The target is a dinitrogenase iron-molybdenum cofactor biosynthesis domain-containing protein from Bacteroidia.

Target sequence: MIIAIAANKNNLKALVDPHFGKCNWFCLYDTETHQNSFIENPASQNQENAGCDAAELLLVENISMAVAGRFGSKVVDVFRKNNIQMVIPEIQQTLSEIINHIK

Starting binder: GEEEEEEEEEEEEEEEELFIFTLEEFIEMKKSPGILEFYEYYKSFQRIEQQFKDSDYYKNFKMMVDIMFIILKMMIRRKKEEREEDEEEEEKKQ

Structure prediction before any mutation:
Amino acid sequence: MIIAIAANKNNLKALVDPHFGKCNWFCLYDTETHQNSFIENPASQNQENAGCDAAELLLVENISMAVAGRFGSKVVDVFRKNNIQMVIPEIQQTLSEIINHIK
Amino acid sequence: GEEEEEEEEEEEEEEEELFIFTLEEFIEMKKSPGILEFYEYYKSFQRIEQQFKDSDYYKNFKMMVDIMFIILKMMIRRKKEEREEDEEEEEKKQ
Repeated sequence: MIIAIAANKNNLKALVDPHFGKCNWFCLYDTETHQNSFIENPASQNQENAGCDAAELLLVENISMAVAGRFGSKVVDVFRKNNIQMVIPEIQQTLSEIINHIK
Repeated sequence: GEEEEEEEEEEEEEEEELFIFTLEEFIEMKKSPGILEFYEYYKSFQRIEQQFKDSDYYKNFKMMVDIMFIILKMMIRRKKEEREEDEEEEEKKQ
């Protein structure tokens, strides 16, 4: 499955971003191949609907799960309707730490 | 049309949403085969929920799916409590 992790930087030492729609990058991790890649989040610059625009971007990538410090209620609605699981780390963690827990 | 005031609420609120796990909960679920099996059923019914959106029974089906998630969280919590009780017993043996 493909997991999207909100990040401010495009490397695995980055911390999980506290805001799903305002992050600069998403790390896409494939649990079957154990490969990761980064996509830039153009919605981070939006004044309105940044979360919903980011969610739609990730739907195109066929994700099954999203990780961030917080999700807005409209984003939750979109992900619920598309059967995408949301996960929030209770403590500040790096992308590599998240991947190690999920793999 | 959409209401602008609804969009403003979304950005400022941290919510405990029914469909969100903490990372710890997700890890515990994956370690527990029975809980993981129930999770897969929940995901299947969640996917079907949208097929009922125009039905007179949509509210009832949505409530059923919400209850399944609540049960899932309770199962996870019980499993954590069992582990904590085992840790306390091990400490008493020392």

Every structure and outcome here is a computational estimate, and none has been measured.

## Candidate 1: positions 24 and 62

We begin with Glu24Ser + Lys62Glu in the binder. Each old residue faces a like charge: Glu24 sits near the target's Glu90, and Lys62 rests against its Arg80.

The candidate comes out ahead in the prediction and becomes the current lead. Ser24 hydrogen-bonds to Glu90 through both side chain and backbone, while Glu62 makes a salt bridge and a backbone hydrogen bond with Arg80. Trading repulsion for attraction probably helps, though we cannot divide the credit.

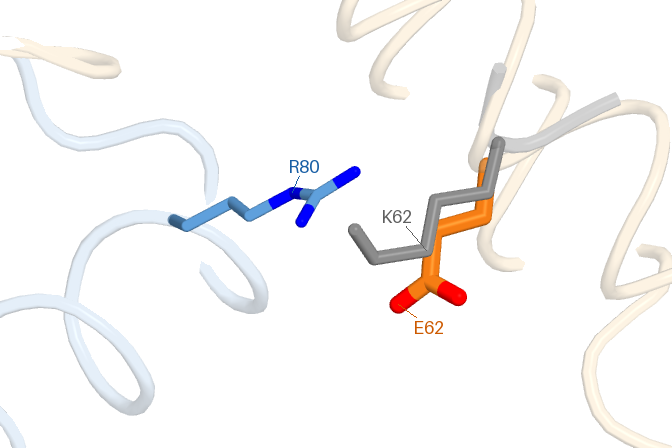
Lys62Glu beside Arg80, with the old side chain gray, the new one orange and the target blue. In every panel, a dashed line is a polar contact in that particular model; only those that persist from model to model count as bonds in the text.

## Candidate 2: positions 18 and 20

Next is Leu18Val + Ile20Val. Leu18, in a loop, grazes the target's Val76, and Ile20, on the binder's strand, packs against target Met86 and Ile88.

This pair ranks lower. Both valines keep the same partners, but the pose shifts, and the contacts offer no clear explanation.

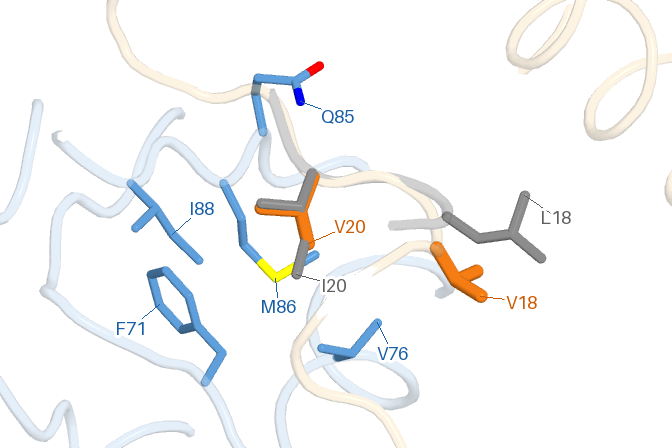
Leu18Val + Ile20Val near target Val76, Met86 and Ile88.

## Candidate 3: positions 21 and 39

Now consider Phe21Ser + Tyr39Pro. Both old rings lie against target Gln85. Tyr39, in a helix, also hydrogen-bonds to it, while Phe21's backbone pairs with target Met86 and Ile88.

The candidate falls far behind in the prediction, and the binder cannot be placed reliably. Losing both rings may strip away packing, and proline may disrupt the helix.

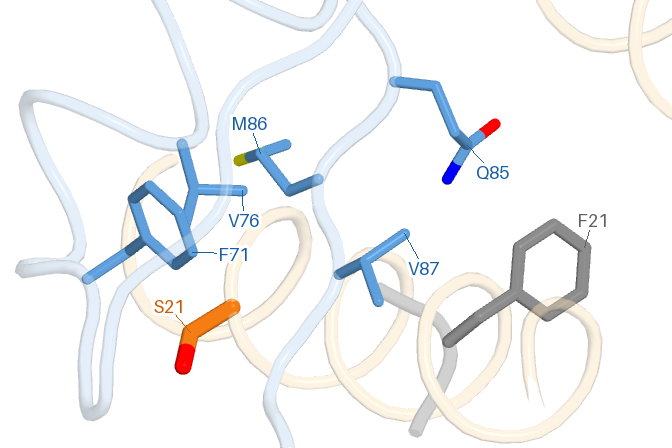
Phe21Ser laid onto the current lead's pose, near target Gln85, Met86 and Val87.

## Candidate 4: positions 21 and 26

Phe21Met + Phe26Trp changes the same strand residue along with helical Phe26, which touches target Met65 and Val87.

The ranking is about level, so the current lead stays. Met21 preserves the Gln85 contact and strand pairing, suggesting that a ring is optional here. Trp26 keeps only Met65, while binder Ile20 picks up target Val76.

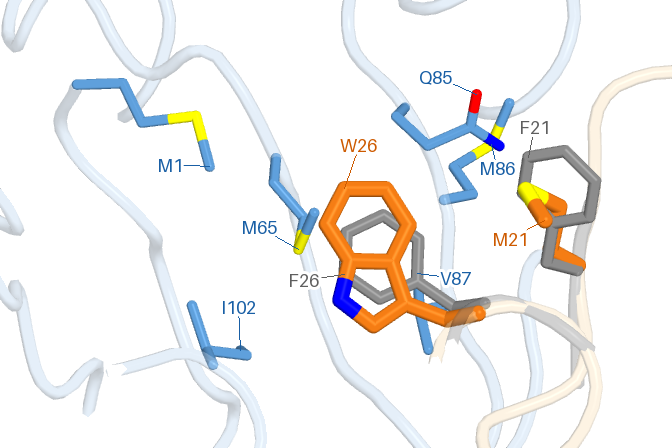
Phe21Met + Phe26Trp with target Met65, Gln85 and Val87.

## Candidate 5: positions 20 and 21

Ile20Val + Phe21Trp alters neighbors that lie along the target's strand at Gln85, Met86 and Ile88.

It ranks lower. Val20 adds target Val76, and Trp21 hydrogen-bonds to Gln85 and touches Val87. However, binder Phe19 and Tyr39 both lose Gln85, so the larger ring may be displacing useful contacts.

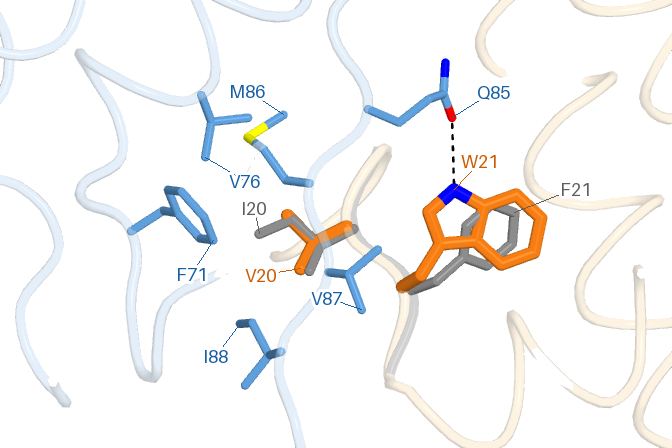
Ile20Val + Phe21Trp among target Val76, Gln85, Val87 and Ile88.

## Candidate 6: positions 24 and 25

With Ser24Thr + Glu25Met we return to target Glu90, which Ser24 hydrogen-bonds to and Glu25 only brushes.

The result ranks far lower, with no trustworthy pose. Threonine keeps a hydroxyl, but its branch might fit poorly near the start of this helix. The methionine could equally be responsible.

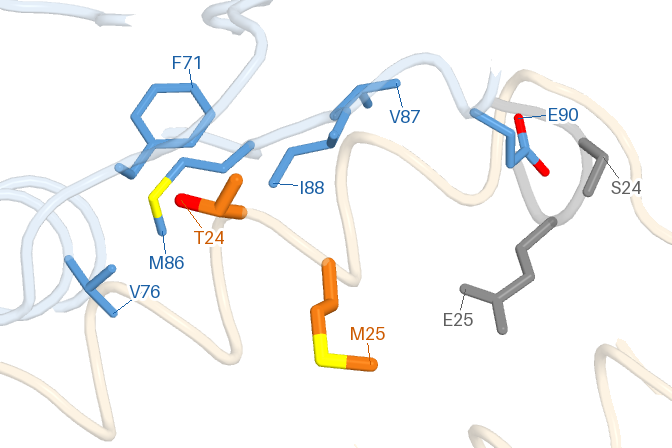
Ser24Thr + Glu25Met laid onto the current lead's pose, near target Ile88 and Glu90.

## Candidate 7: positions 19 and 62

In Phe19Ile + Glu62Leu, both old residues engage target Arg80, Phe19 by packing and Glu62 by charge. Phe19's backbone also bonds to target Gln85.

This one comes out behind in the prediction. Ile19 touches Val76 and Arg80 but loses the Gln85 bond, and Leu62 makes no lasting contact. Giving up those polar interactions is a plausible cost.

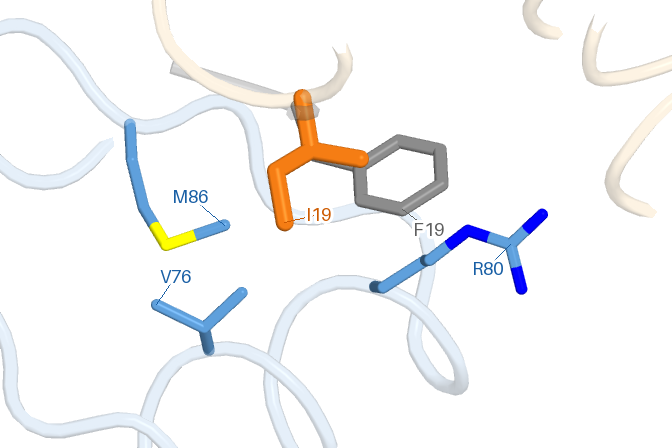
Phe19Ile near target Val76 and Arg80.

## Candidate 8: positions 19 and 65

Phe19Tyr + Val65Pro adds a hydroxyl to the ring against target Arg80 and replaces a helical valine that just reaches that arginine.

The prediction puts it behind. Tyr19 keeps the old contacts and adds Val76, but Pro65 has no steady partner, and binder Glu49, Glu62 and Asp66 all lose bonds to Arg80. Proline may distort the helix carrying two of those acids.

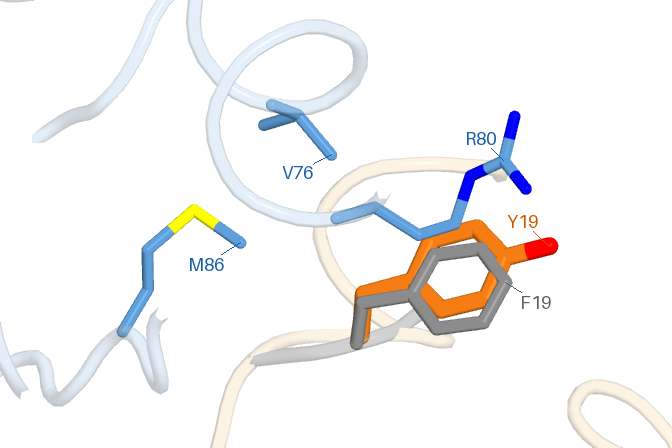
Phe19Tyr near target Val76 and Arg80.

## Candidate 9: positions 19 and 27

Phe19Gly + Ile27Lys removes the ring on target Arg80 and changes a helical residue resting on target His101.

It ranks higher, and both mutations join the current lead. Gly19 retains the backbone bond to Gln85, and Lys27 adds a hydrogen bond to His101 while still packing there. Binder Gln46 and Arg47 gain hydrogen bonds to target Asn83. Glycine may let the binder settle differently, and lysine may better suit a polar histidine, but neither is tested alone.

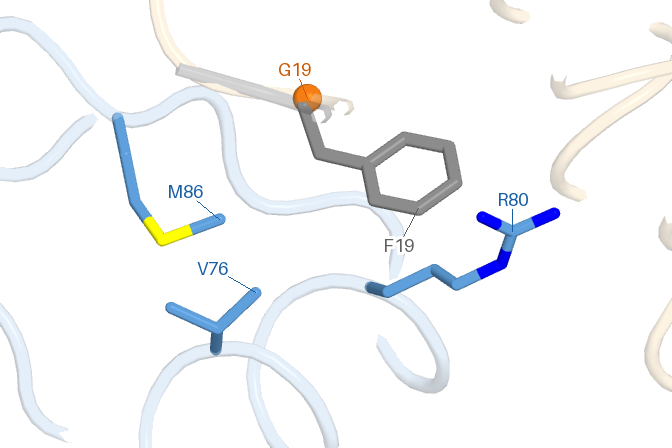
Phe19Gly near target Val76, Arg80 and Met86.

## Candidate 10: positions 30 and 43

Lys30Arg + Lys43Arg swaps two helical lysines. Lys30 skims target Ile102, while Lys43 packs against target Asn83 and shares a backbone hydrogen bond with it.

The candidate ranks lower. Arg30 bonds to the target backbone at Ile102 and Lys103, and Arg43 at Ser64 and Asn83. Yet binder Gln46 and Arg47 lose their Asn83 bonds, hinting that the bulkier Arg43 unsettles this patch.

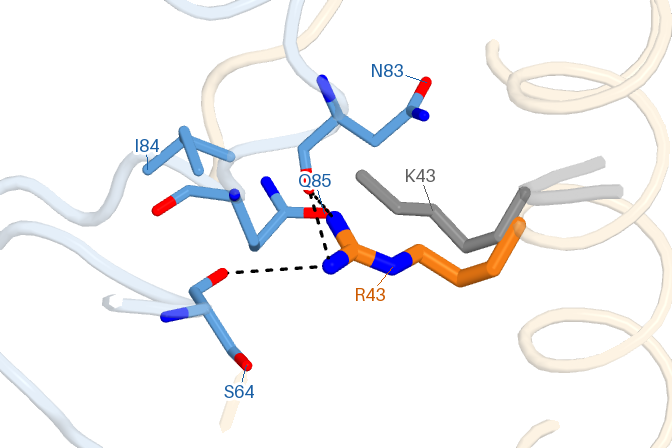
Lys43Arg with target Ser64 and Asn83.

## Candidate 11: positions 20 and 43

Ile20Val + Lys43Arg changes the residue on target Met86 and Ile88 together with the lysine on Asn83.

It comes out far behind in the prediction. Val20 adds Val76 and Arg43 bonds to Asn83's backbone, but the Gln46 and Arg47 bonds vanish again, along with binder Glu49's salt bridge to Arg80. The repetition casts suspicion on Arg43.

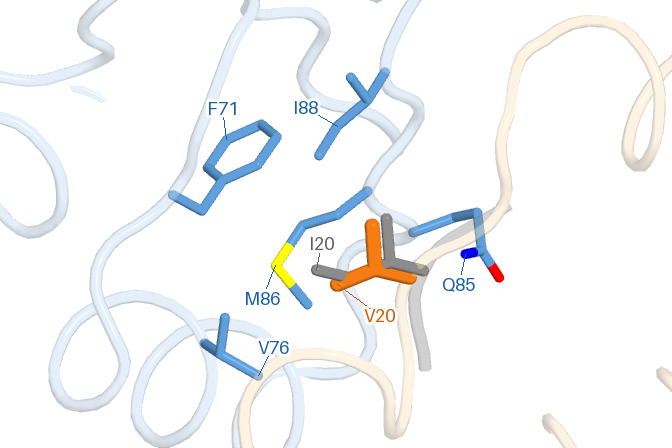
Ile20Val near target Val76, Met86 and Ile88.

## Candidate 12: positions 7 and 14

Glu7Leu + Glu14Gln takes us to the binder's acidic N-terminal stretch, where neither residue holds onto the target.

The ranking hardly moves. Leu7 stays free, while Gln14 reaches target Arg70, Phe71 and Ile88 and bonds to Phe71's backbone. These extra contacts bring no evident benefit.

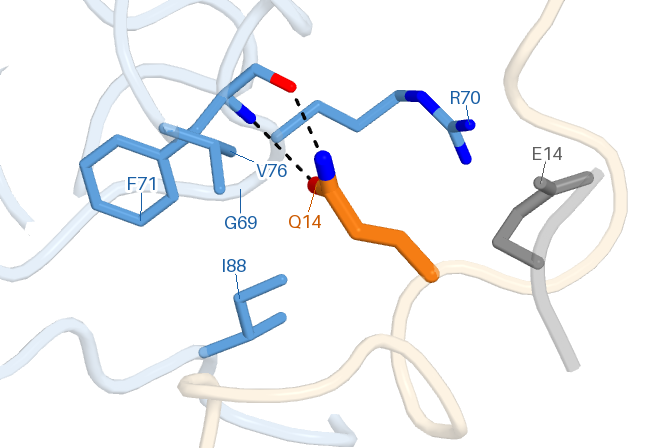
Glu14Gln near target Arg70, Phe71 and Ile88, with the old binder laid onto the new pose.

## Candidate 13: positions 20 and 30

Ile20Val + Lys30Arg combines the strand position on target Met86 and Ile88 with the lysine that skims Ile102.

This time the prediction is roughly a tie. Val20 keeps its partners, and Arg30 packs on Ile102 and bonds to the backbone there and at His101. Both mutations appear tolerable, which strengthens the case against Arg43 in candidates 10 and 11.

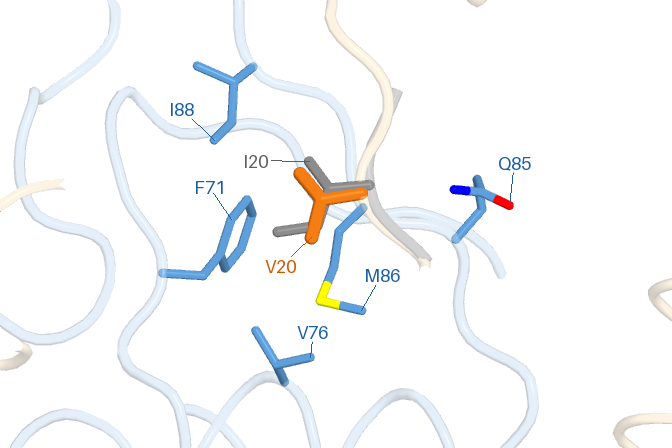
Ile20Val with target Met86 and Ile88.

## Candidate 14: positions 10 and 11

Glu10Val + Glu11Val replaces two loop acids that have no stable target partner.

The candidate ranks about the same. The valines find no partner either, which probably explains the indifference.

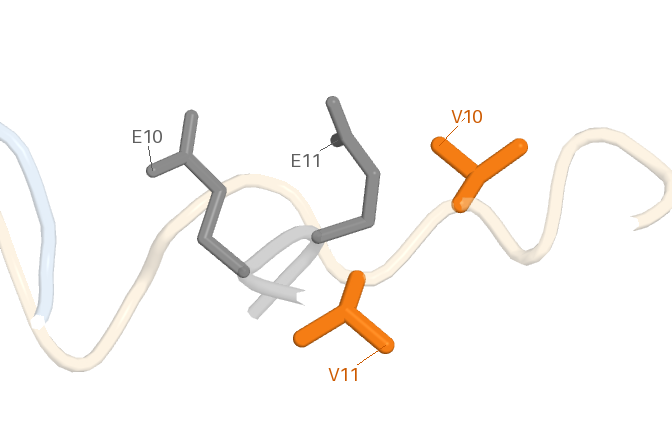
Glu10Val + Glu11Val, with the old binder laid onto the new pose and no target residue close enough to draw.

## Candidate 15: positions 2 and 47

Glu2Arg + Arg47Ala changes one residue off the interface and one that packs against and hydrogen-bonds to target Asn83.

Little changes in the ranking. Arg2 remains free, and Ala47 still touches Asn83. Positions 46 and 47 lose their hydrogen bonds to it, but binder Lys43 gains one and may compensate. Losing those two bonds is therefore unlikely to be the whole story for Arg43.

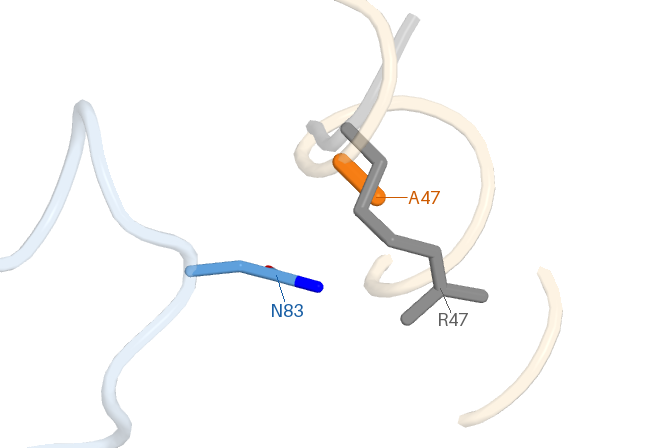
Arg47Ala beside target Asn83.

## Candidate 16: positions 2 and 5

Glu2Asp + Glu5Gln involves two N-terminal residues without lasting target contacts.

It comes out about even. Neither replacement engages the target, and although binder Leu23 loses a backbone bond to target Glu90, there is no clear penalty.

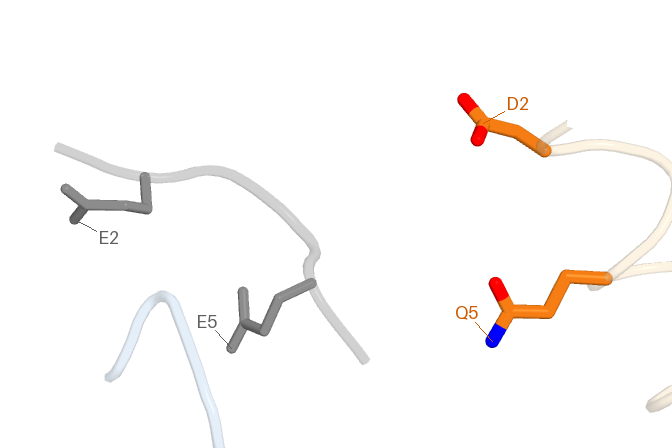
Glu2Asp + Glu5Gln, with the old binder laid onto the new pose and no target residue near enough to show.

## What the predictions favor

The best design is candidate 9, carrying Phe19Gly + Glu24Ser + Ile27Lys + Lys62Glu. It ranks far higher than the starting binder, with a confidently predicted interface.

Final binder: GEEEEEEEEEEEEEEEELGIFTLSEFKEMKKSPGILEFYEYYKSFQRIEQQFKDSDYYKNFEMMVDIMFIILKMMIRRKKEEREEDEEEEEKKQ

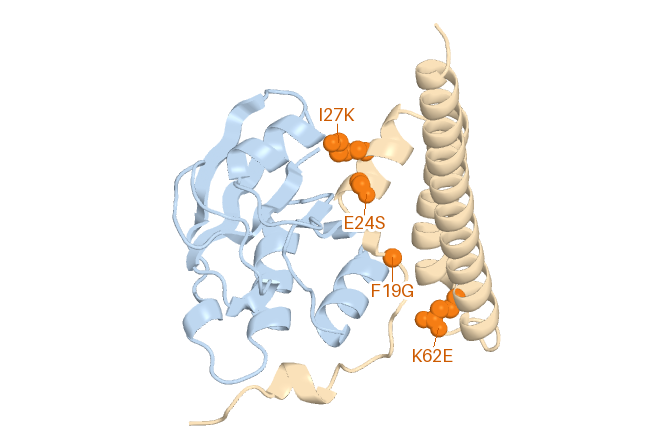
The whole final complex, with the target pale blue, the binder pale orange and the side chains that differ from the start as orange spheres.

The predictions favor a binder whose backbone, at positions 21 and 23, pairs with target Met86 and Ile88. Hydrophobic side chains at 20, 21, 23 and 26 cover that strand and nearby Met65. Phenylalanine or methionine serves at 21, Tyr39 supports target Gln85, and glycine at 19 keeps its backbone bond there.

Around this core, they favor acids at binder positions 49, 62 and 66 for target Arg80, serine at 24 for Glu90, lysine at 27 for His101 and lysine at 43 for Asn83. Since the mutations come in pairs, these preferences are inferences.

The things to avoid appear to be like charges facing Arg80 or Glu90, prolines in the contacting helices, arginine at 43, serine or tryptophan at 21, and Ser24Thr + Glu25Met. The mutations tried in the acidic N-terminal stretch make little predicted difference.